# Designing a minibinder for an Imm61 family immunity protein

The target is an Imm61 family immunity protein from Microbacterium.

Target sequence: MVDGARRVEEALAKLPVVRGMDVAFTEEFLSLAARAGYTPNREGAHSLSLANTGGEIRYTVSPYQGGYLLSSAERAEEPEGLMWAAELRYVEVMLARLLAVALRSREGMEPVRLPIGWEEAADQFEAIDFGDGWTGLARGGSPLALKVADRNPLHPVIQLSYLLVGAFDEVLVSLSSGDGAPLLIPYIRPPRR

Starting binder: MERSDRRIMRAILAYAFQDKEPTKEELVEFMLEIMPGMEREKAEKEVEENWPEILEIWKEIRR

A model of the two together, with the target as the first chain:
Amino acid sequence: MVDGARRVEEALAKLPVVRGMDVAFTEEFLSLAARAGYTPNREGAHSLSLANTGGEIRYTVSPYQGGYLLSSAERAEEPEGLMWAAELRYVEVMLARLLAVALRSREGMEPVRLPIGWEEAADQFEAIDFGDGWTGLARGGSPLALKVADRNPLHPVIQLSYLLVGAFDEVLVSLSSGDGAPLLIPYIRPPRR
Amino acid sequence: MERSDRRIMRAILAYAFQDKEPTKEELVEFMLEIMPGMEREKAEKEVEENWPEILEIWKEIRR
Repeated sequence: MVDGARRVEEALAKLPVVRGMDVAFTEEFLSLAARAGYTPNREGAHSLSLANTGGEIRYTVSPYQGGYLLSSAERAEEPEGLMWAAELRYVEVMLARLLAVALRSREGMEPVRLPIGWEEAADQFEAIDFGDGWTGLARGGSPLALKVADRNPLHPVIQLSYLLVGAFDEVLVSLSSGDGAPLLIPYIRPPRR
Repeated sequence: MERSDRRIMRAILAYAFQDKEPTKEELVEFMLEIMPGMEREKAEKEVEENWPEILEIWKEIRR
């Protein structure tokens, strides 16, 4: 019991800047990231990054305009914005989707293949084209406080709509379970034709 | 391969081929499926000219 409190303090001391940072990932997300082979690192005072084992891919989350900016870089390239969101949890869901590709490959699981077409958003959402290459979602006519860089014809915001229907914990479990339960069972190894 | 093209190729490979290595023909067919205005000859040229880099990207997404 006494050693339990001390072990928590020792773990926090390994990451002493976590308490003062504007960005902190949940433990559930960090567990998923570790399974995917992504290691968190501090990026200055206010940002966190995740890089895969080989360092070929790096994601960075920074405070930006009253929310969080998710960026990516390959190797030594300059970061490119992928997503802005007012809530960090939206960014964690997007990252979990991205990291799940590696996680599922490493663990021998079947791929998750969500719909990608612009007109295929989950029933609860309407896709928004902001112009200039950014996209979003509305629920019941109310826009969510997020913007996602488009990758036409593979629309990441459409894929995100199938994840945002579930509770955060359910989403992470579904992305990291072999059969996609509870949320993603229909999307495991769907026909490519 | 240009940066924007590389981003799209990574998305394609992660989406359609994360479970097995594509052949050139499989990748071309998928590209034509999702980009119906693309000419087959153009897709074949892009895949052929960039094949070593395409395979490198495929390995990276599985790592």

All structures and binding effects here are computed, not measured.

## Helix 1 and positions beyond it

Problem 1. What is the net effect of R10V+E60K on the starting binder, our first baseline?

Solution. A large predicted loss. Binder R10 packs against target I57 and forms a salt bridge with target E74, while binder E60 pairs with target R75. Valine and lysine cannot form those pairs. The variant has no reliable pose, so its contacts are unknown.

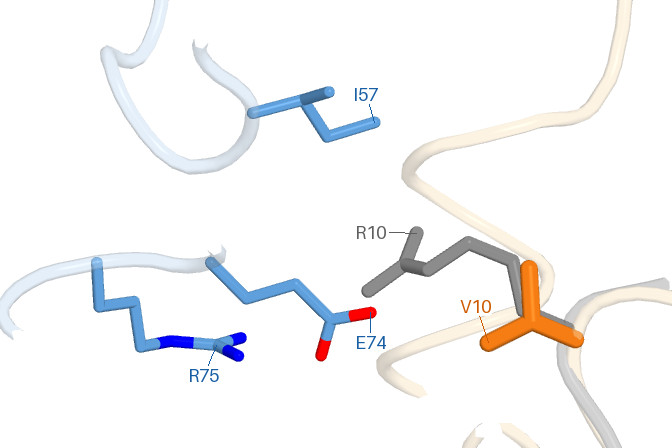
R10V overlaid on the earlier pose near target I57, E74 and R75, with the old side chain gray, the new one orange and target residues blue. In every panel, a dashed line is a polar contact in that particular model; the text counts only contacts that most of the models share.

Problem 2. Does A11D+M35I make a better or a worse binder?

Solution. A better one, as predicted, and it becomes the baseline. Binder A11 only grazes target L154; aspartate packs against it and forms a salt bridge with target R151. Binder position 35 loses most of its contact with target P153. The new charge pair may explain the gain, though neither replacement is tested alone.

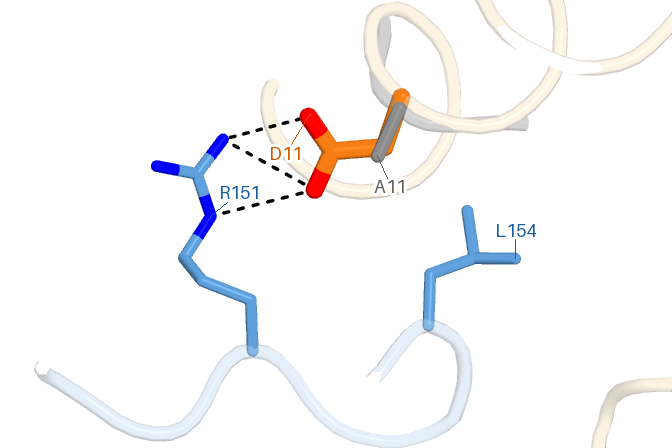
A11D beside target R151 and L154.

Problem 3. Does R3Q+E60N weaken the interaction?

Solution. No, predicted binding is essentially unaffected, and the baseline stays. Binder Q3 gives up salt bridges to target E77 and E80 but still hydrogen-bonds to the target's E78 backbone. Binder N60 loses the pairing with target R75 but escapes the like charge of target E56 and keeps its backbone hydrogen bond to target N52. Binder E56 now pairs with target R75, perhaps compensating.

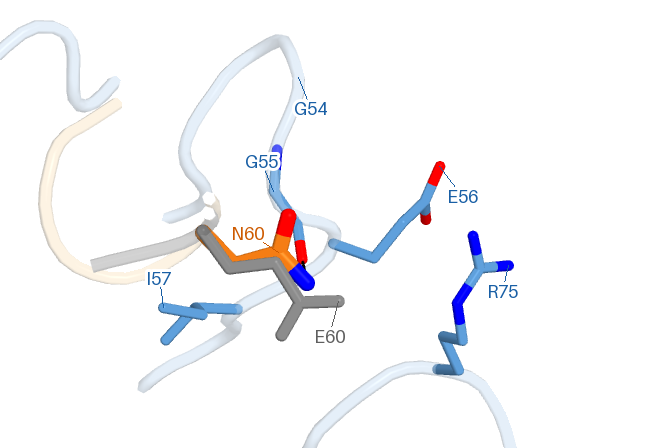
E60N beside target E56, I57 and R75.

Problem 4. What is the net effect of R10E+Y15R?

Solution. A large predicted loss, with no dependable pose. Glutamate at binder position 10 would face acidic target E74. Binder Y15 lies against target R113, I116 and L154, where arginine would swap an aromatic ring for a like charge. Either could be responsible.

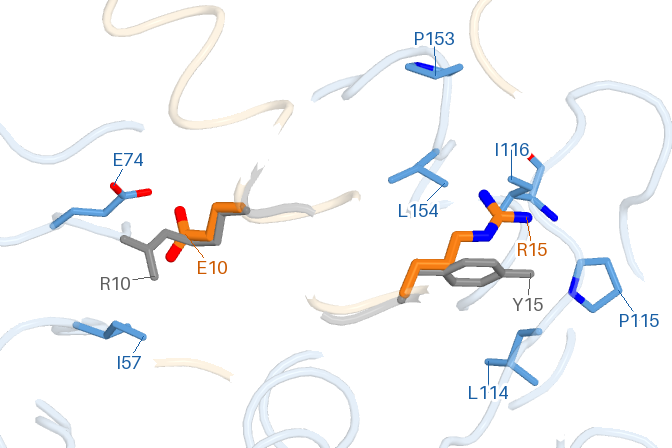
Y15R and R10E overlaid on the earlier pose near target E74, L114, I116 and L154.

Problem 5. Is the binder better or worse with R7Y+R63L?

Solution. Much worse in the prediction, with no trustworthy pose. Binder R7 pairs with target E80, and the binder's terminal R63 with target E56. Neutral side chains forfeit both salt bridges, a plausible cause.

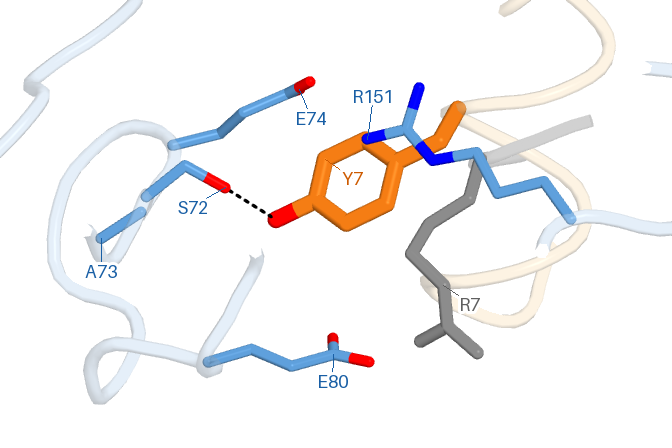
R7Y near target E74, E80 and R151.

Problem 6. Does E25D+E60Q loosen the interaction?

Solution. Yes, it is predicted to weaken. Binder position 25, in helix 2, loses only a marginal contact with target R193. Binder Q60 still packs against target E56 but loses both the salt bridge to target R75 and the backbone hydrogen bond to target N52. N60 keeps that hydrogen bond in step 3, which may account for the difference.

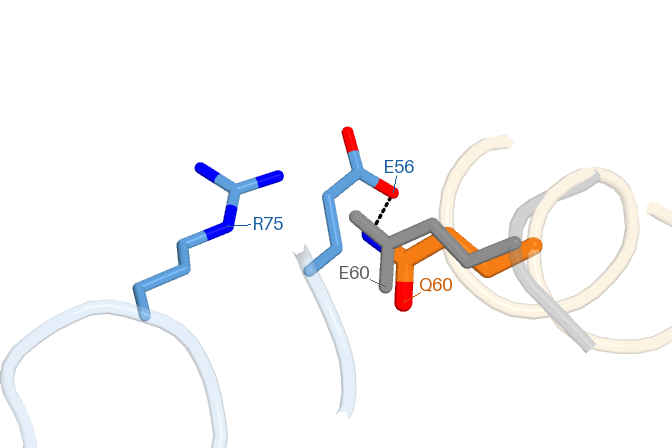
E60Q beside target E56 and R75.

Problem 7. What net effect does R3Q+Y15H have?

Solution. A predicted loss. Binder Q3 again sheds its salt bridges. Binder H15 retains packing against target R113, I116 and L154 but lacks tyrosine's hydrogen bond to the target's L114 backbone. Because R3Q is tolerated in step 3, the shorter histidine is the likelier cause.

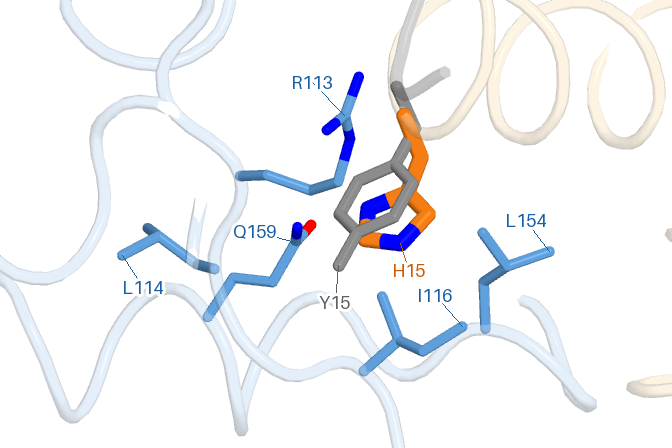
Y15H among target R113, L114, I116, L154 and Q159.

## The first loop, helix 2 and the C-terminal end

Problem 8. Does Q18S+I34V give a better or a worse binder?

Solution. A better predicted binder, carried forward as the baseline. In the binder's loop, Q18 packs against target V101 and P111 and hydrogen-bonds to the target's S105 backbone; serine only brushes them. In helix 2, binder V34 keeps target I116 and L154 but releases P153. These losses do not explain the gain. Smaller side chains may let helix 1 settle, since binder I8 now packs against target N152 and binder D11 hydrogen-bonds to it.

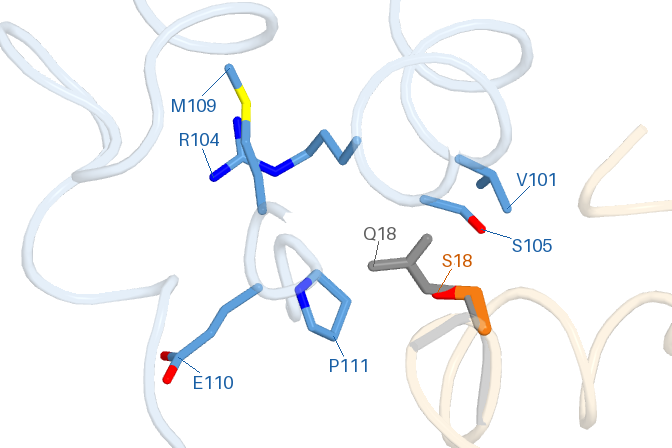
Q18S near target V101, S105 and P111.

Problem 9. Does E56K+R63E weaken binding?

Solution. No, predicted binding is about the same, and the baseline stands. Binder position 56 goes from grazing target R75 to placing a like charge near it. Binder E63 trades a salt bridge with target E56 for another like-charge approach. The contacts do not explain this tolerance, but the terminal salt bridge appears dispensable.

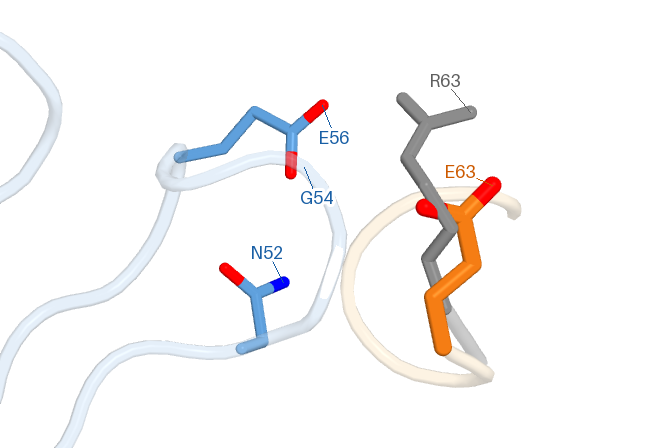
R63E near target N52, G54 and E56.

Problem 10. What is the net effect of E60K+R63H?

Solution. A predicted loss. Binder K60 pairs with target E56 instead of R75 and loses the backbone hydrogen bond to target N52. Binder H63 gives up its links to target T53 and E56. Given the tolerance at position 63 in step 9, the lysine is more suspect.

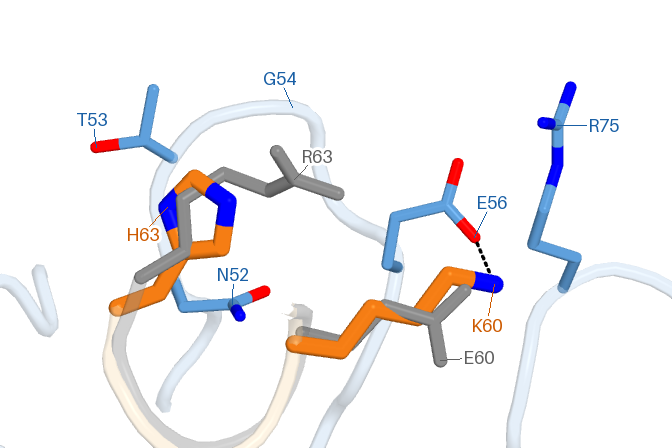
R63H and E60K near target N52, T53, E56 and R75.

Problem 11. Is the binder better or worse after D11E+R63Q?

Solution. Neither; predicted binding stays comparable, and the baseline is kept. The longer binder E11 loses its hydrogen bond and packing with target N152. Binder Q63 loses the salt bridge to target E56 and makes only glancing contacts. Neither interaction seems essential.

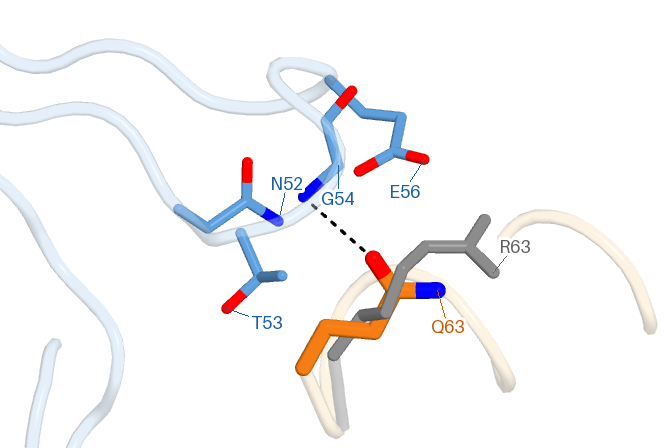
R63Q near target N52, T53, G54 and E56.

## Helix 1, its adjoining loop and the end of helix 3

Problem 12. Does R7A+A14K weaken the interaction?

Solution. Yes, greatly, according to the prediction. Binder A7 cannot pair with target E80 and hardly reaches target R151. Binder K14 keeps alanine's contact with target V101 and adds a hydrogen bond to target Y59, but binder Y15 slips off target L154. The lost charge, the added bulk or both may be responsible.

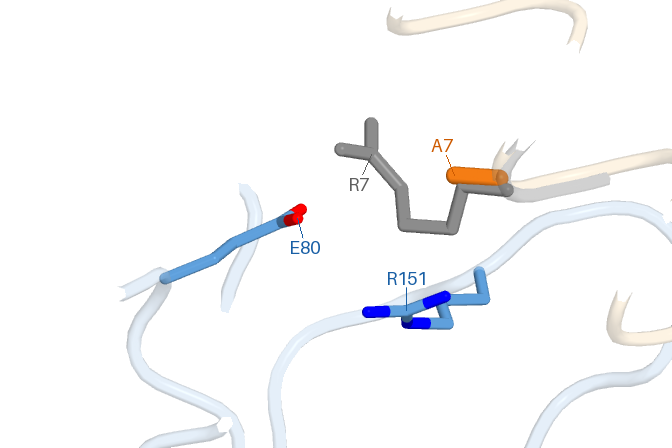
R7A beside target E80 and R151.

Problem 13. What is the net effect of R6Y+D19P?

Solution. A large predicted loss. Binder R6 forms salt bridges with target E74 and E77; tyrosine merely packs against target E74 and R75. Binder position 19 moves from target P111 to S105, and proline may also constrain the loop.

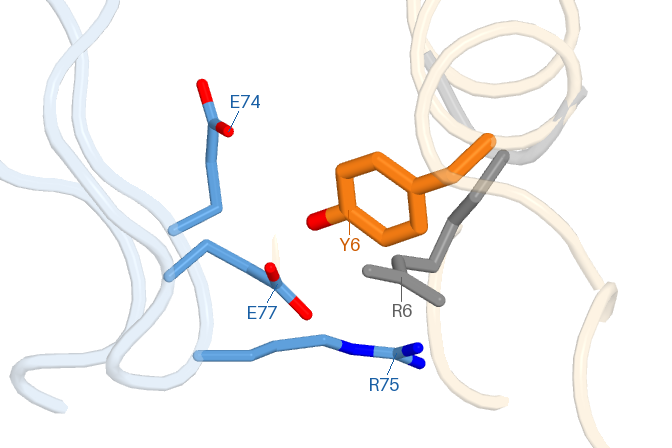
R6Y beside target E74, R75 and E77.

Problem 14. Does I61P+R62D make the binder better or worse?

Solution. Far worse in the model, and the pose shifts. Binder I61 only lightly touches target I57, V101 and A102, but proline there probably distorts helix 3. Binder D62 loses arginine's packing and hydrogen bond with target S105. Farther away, binder A14 leaves target V101.

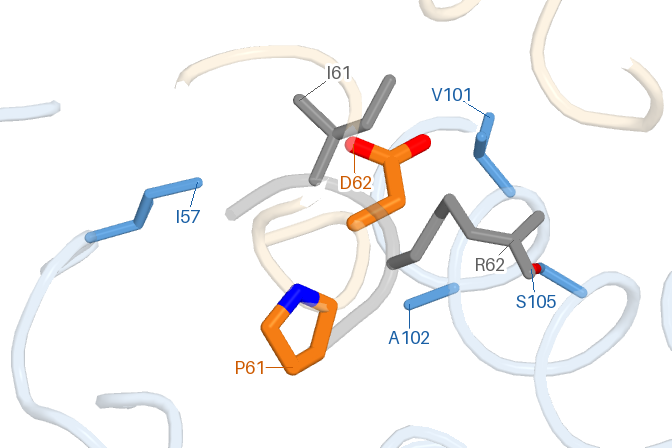
R62D and I61P near target I57, V101, A102 and S105.

Problem 15. Does A14R+Y15F weaken binding?

Solution. Yes, predicted binding weakens. Binder R14 adds packing with target L98 and a hydrogen bond to target Y59. Binder F15, lacking the hydroxyl, loses the hydrogen bond to the target's L114 backbone, along with contact with target L154 and Q159. As in step 7, this suggests that the hydroxyl matters, though arginine's bulk may contribute.

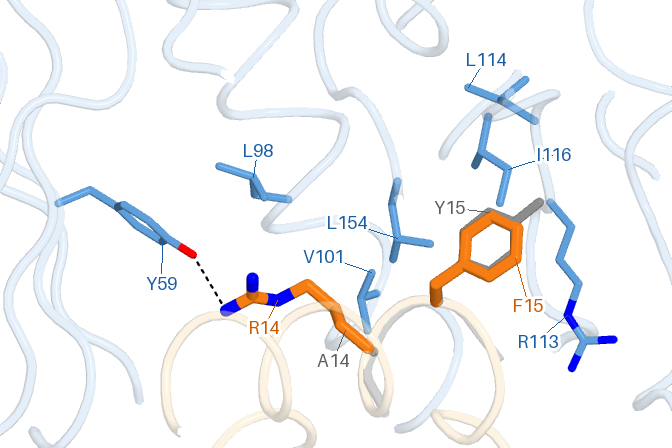
Y15F and A14R among target Y59, L98, V101, R113, L114, I116 and L154.

Problem 16. What net effect follows from R6H+D19M?

Solution. A large predicted loss. Binder H6 hydrogen-bonds to target E74 but forms none of arginine's salt bridges. Binder M19 extends its packing from target P111 to S105, G108 and M109. More nonpolar contact does not rescue this variant; as in step 13, lost charge is a plausible cause.

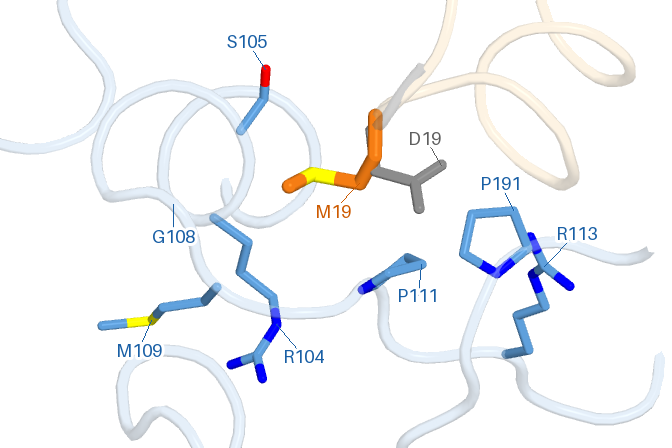
D19M near target S105, G108, M109 and P111.

Problem 17. Is the binder better or worse with A16V+S18F?

Solution. Much worse, as modelled. Binder V16 keeps alanine's backbone hydrogen bond to target R113. Binder F18 presses against target V101, R104, S105 and P111, which serine hardly contacts, while binder R3 and R7 lose packing. The ring may displace helix 1, or the branched valine may suit a helix poorly.

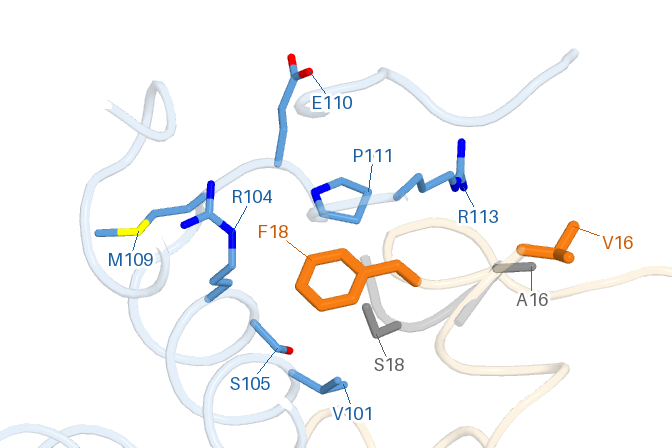
S18F and A16V near target V101, R104, S105, P111 and R113.

Problem 18. Does R3T+D19I weaken the interaction?

Solution. Yes, in the prediction. Short binder T3 loses the salt bridges to target E77 and E80, and also the hydrogen bond to the target's E78 backbone that glutamine preserves. Binder I19 adds packing with target S105 and M109, yet binder R62 stops packing against S105. Either replacement could carry the cost.

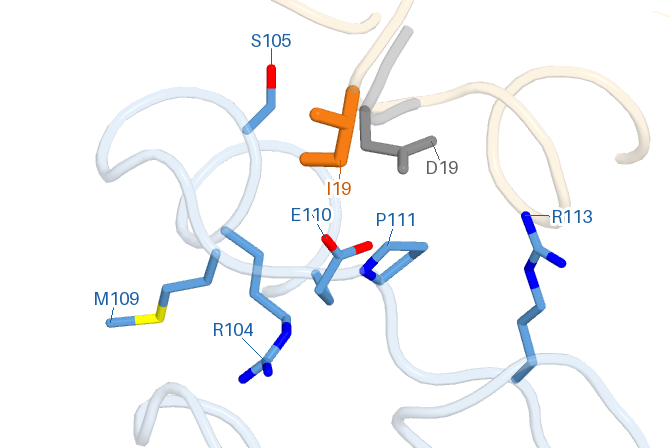
D19I near target S105, M109 and P111.

## The whole interface

The best design comes from step 8 and carries A11D+Q18S+I34V+M35I. Its modelled interface is confident, and it is predicted to bind far better than the starting design.

Final binder: MERSDRRIMRDILAYAFSDKEPTKEELVEFMLEVIPGMEREKAEKEVEENWPEILEIWKEIRR

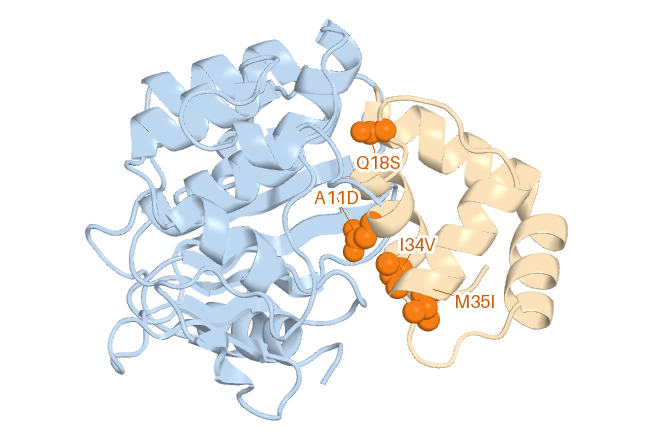
The final complex, with the target pale blue, the binder pale orange and side chains that differ from the start as orange spheres.

Because replacements come in pairs, preferences at single positions are inferences. The predictions favor a helix 1 that presents arginines at binder positions 6, 7 and 10 to acidic target E74, E77 and E80. They also favor binder Y15, with its ring against target R113, I116 and L154 and its hydroxyl reaching the L114 backbone. Binder position 11 suits an acid near target R151 and N152, and position 3 suits arginine or possibly glutamine.

Around this core, the favored binder residues are small at 14, 16 and 18, aspartate at 19, and valine at 34 against target I116 and L154. At the C-terminal end, the predictions favor binder E60 or possibly N60 beside target N52, and binder R62 against target S105, while position 63 is more permissive. They argue against removing the central arginines, placing proline in helix 3, or adding bulk near target V101 and P111, even when that bulk creates new contacts.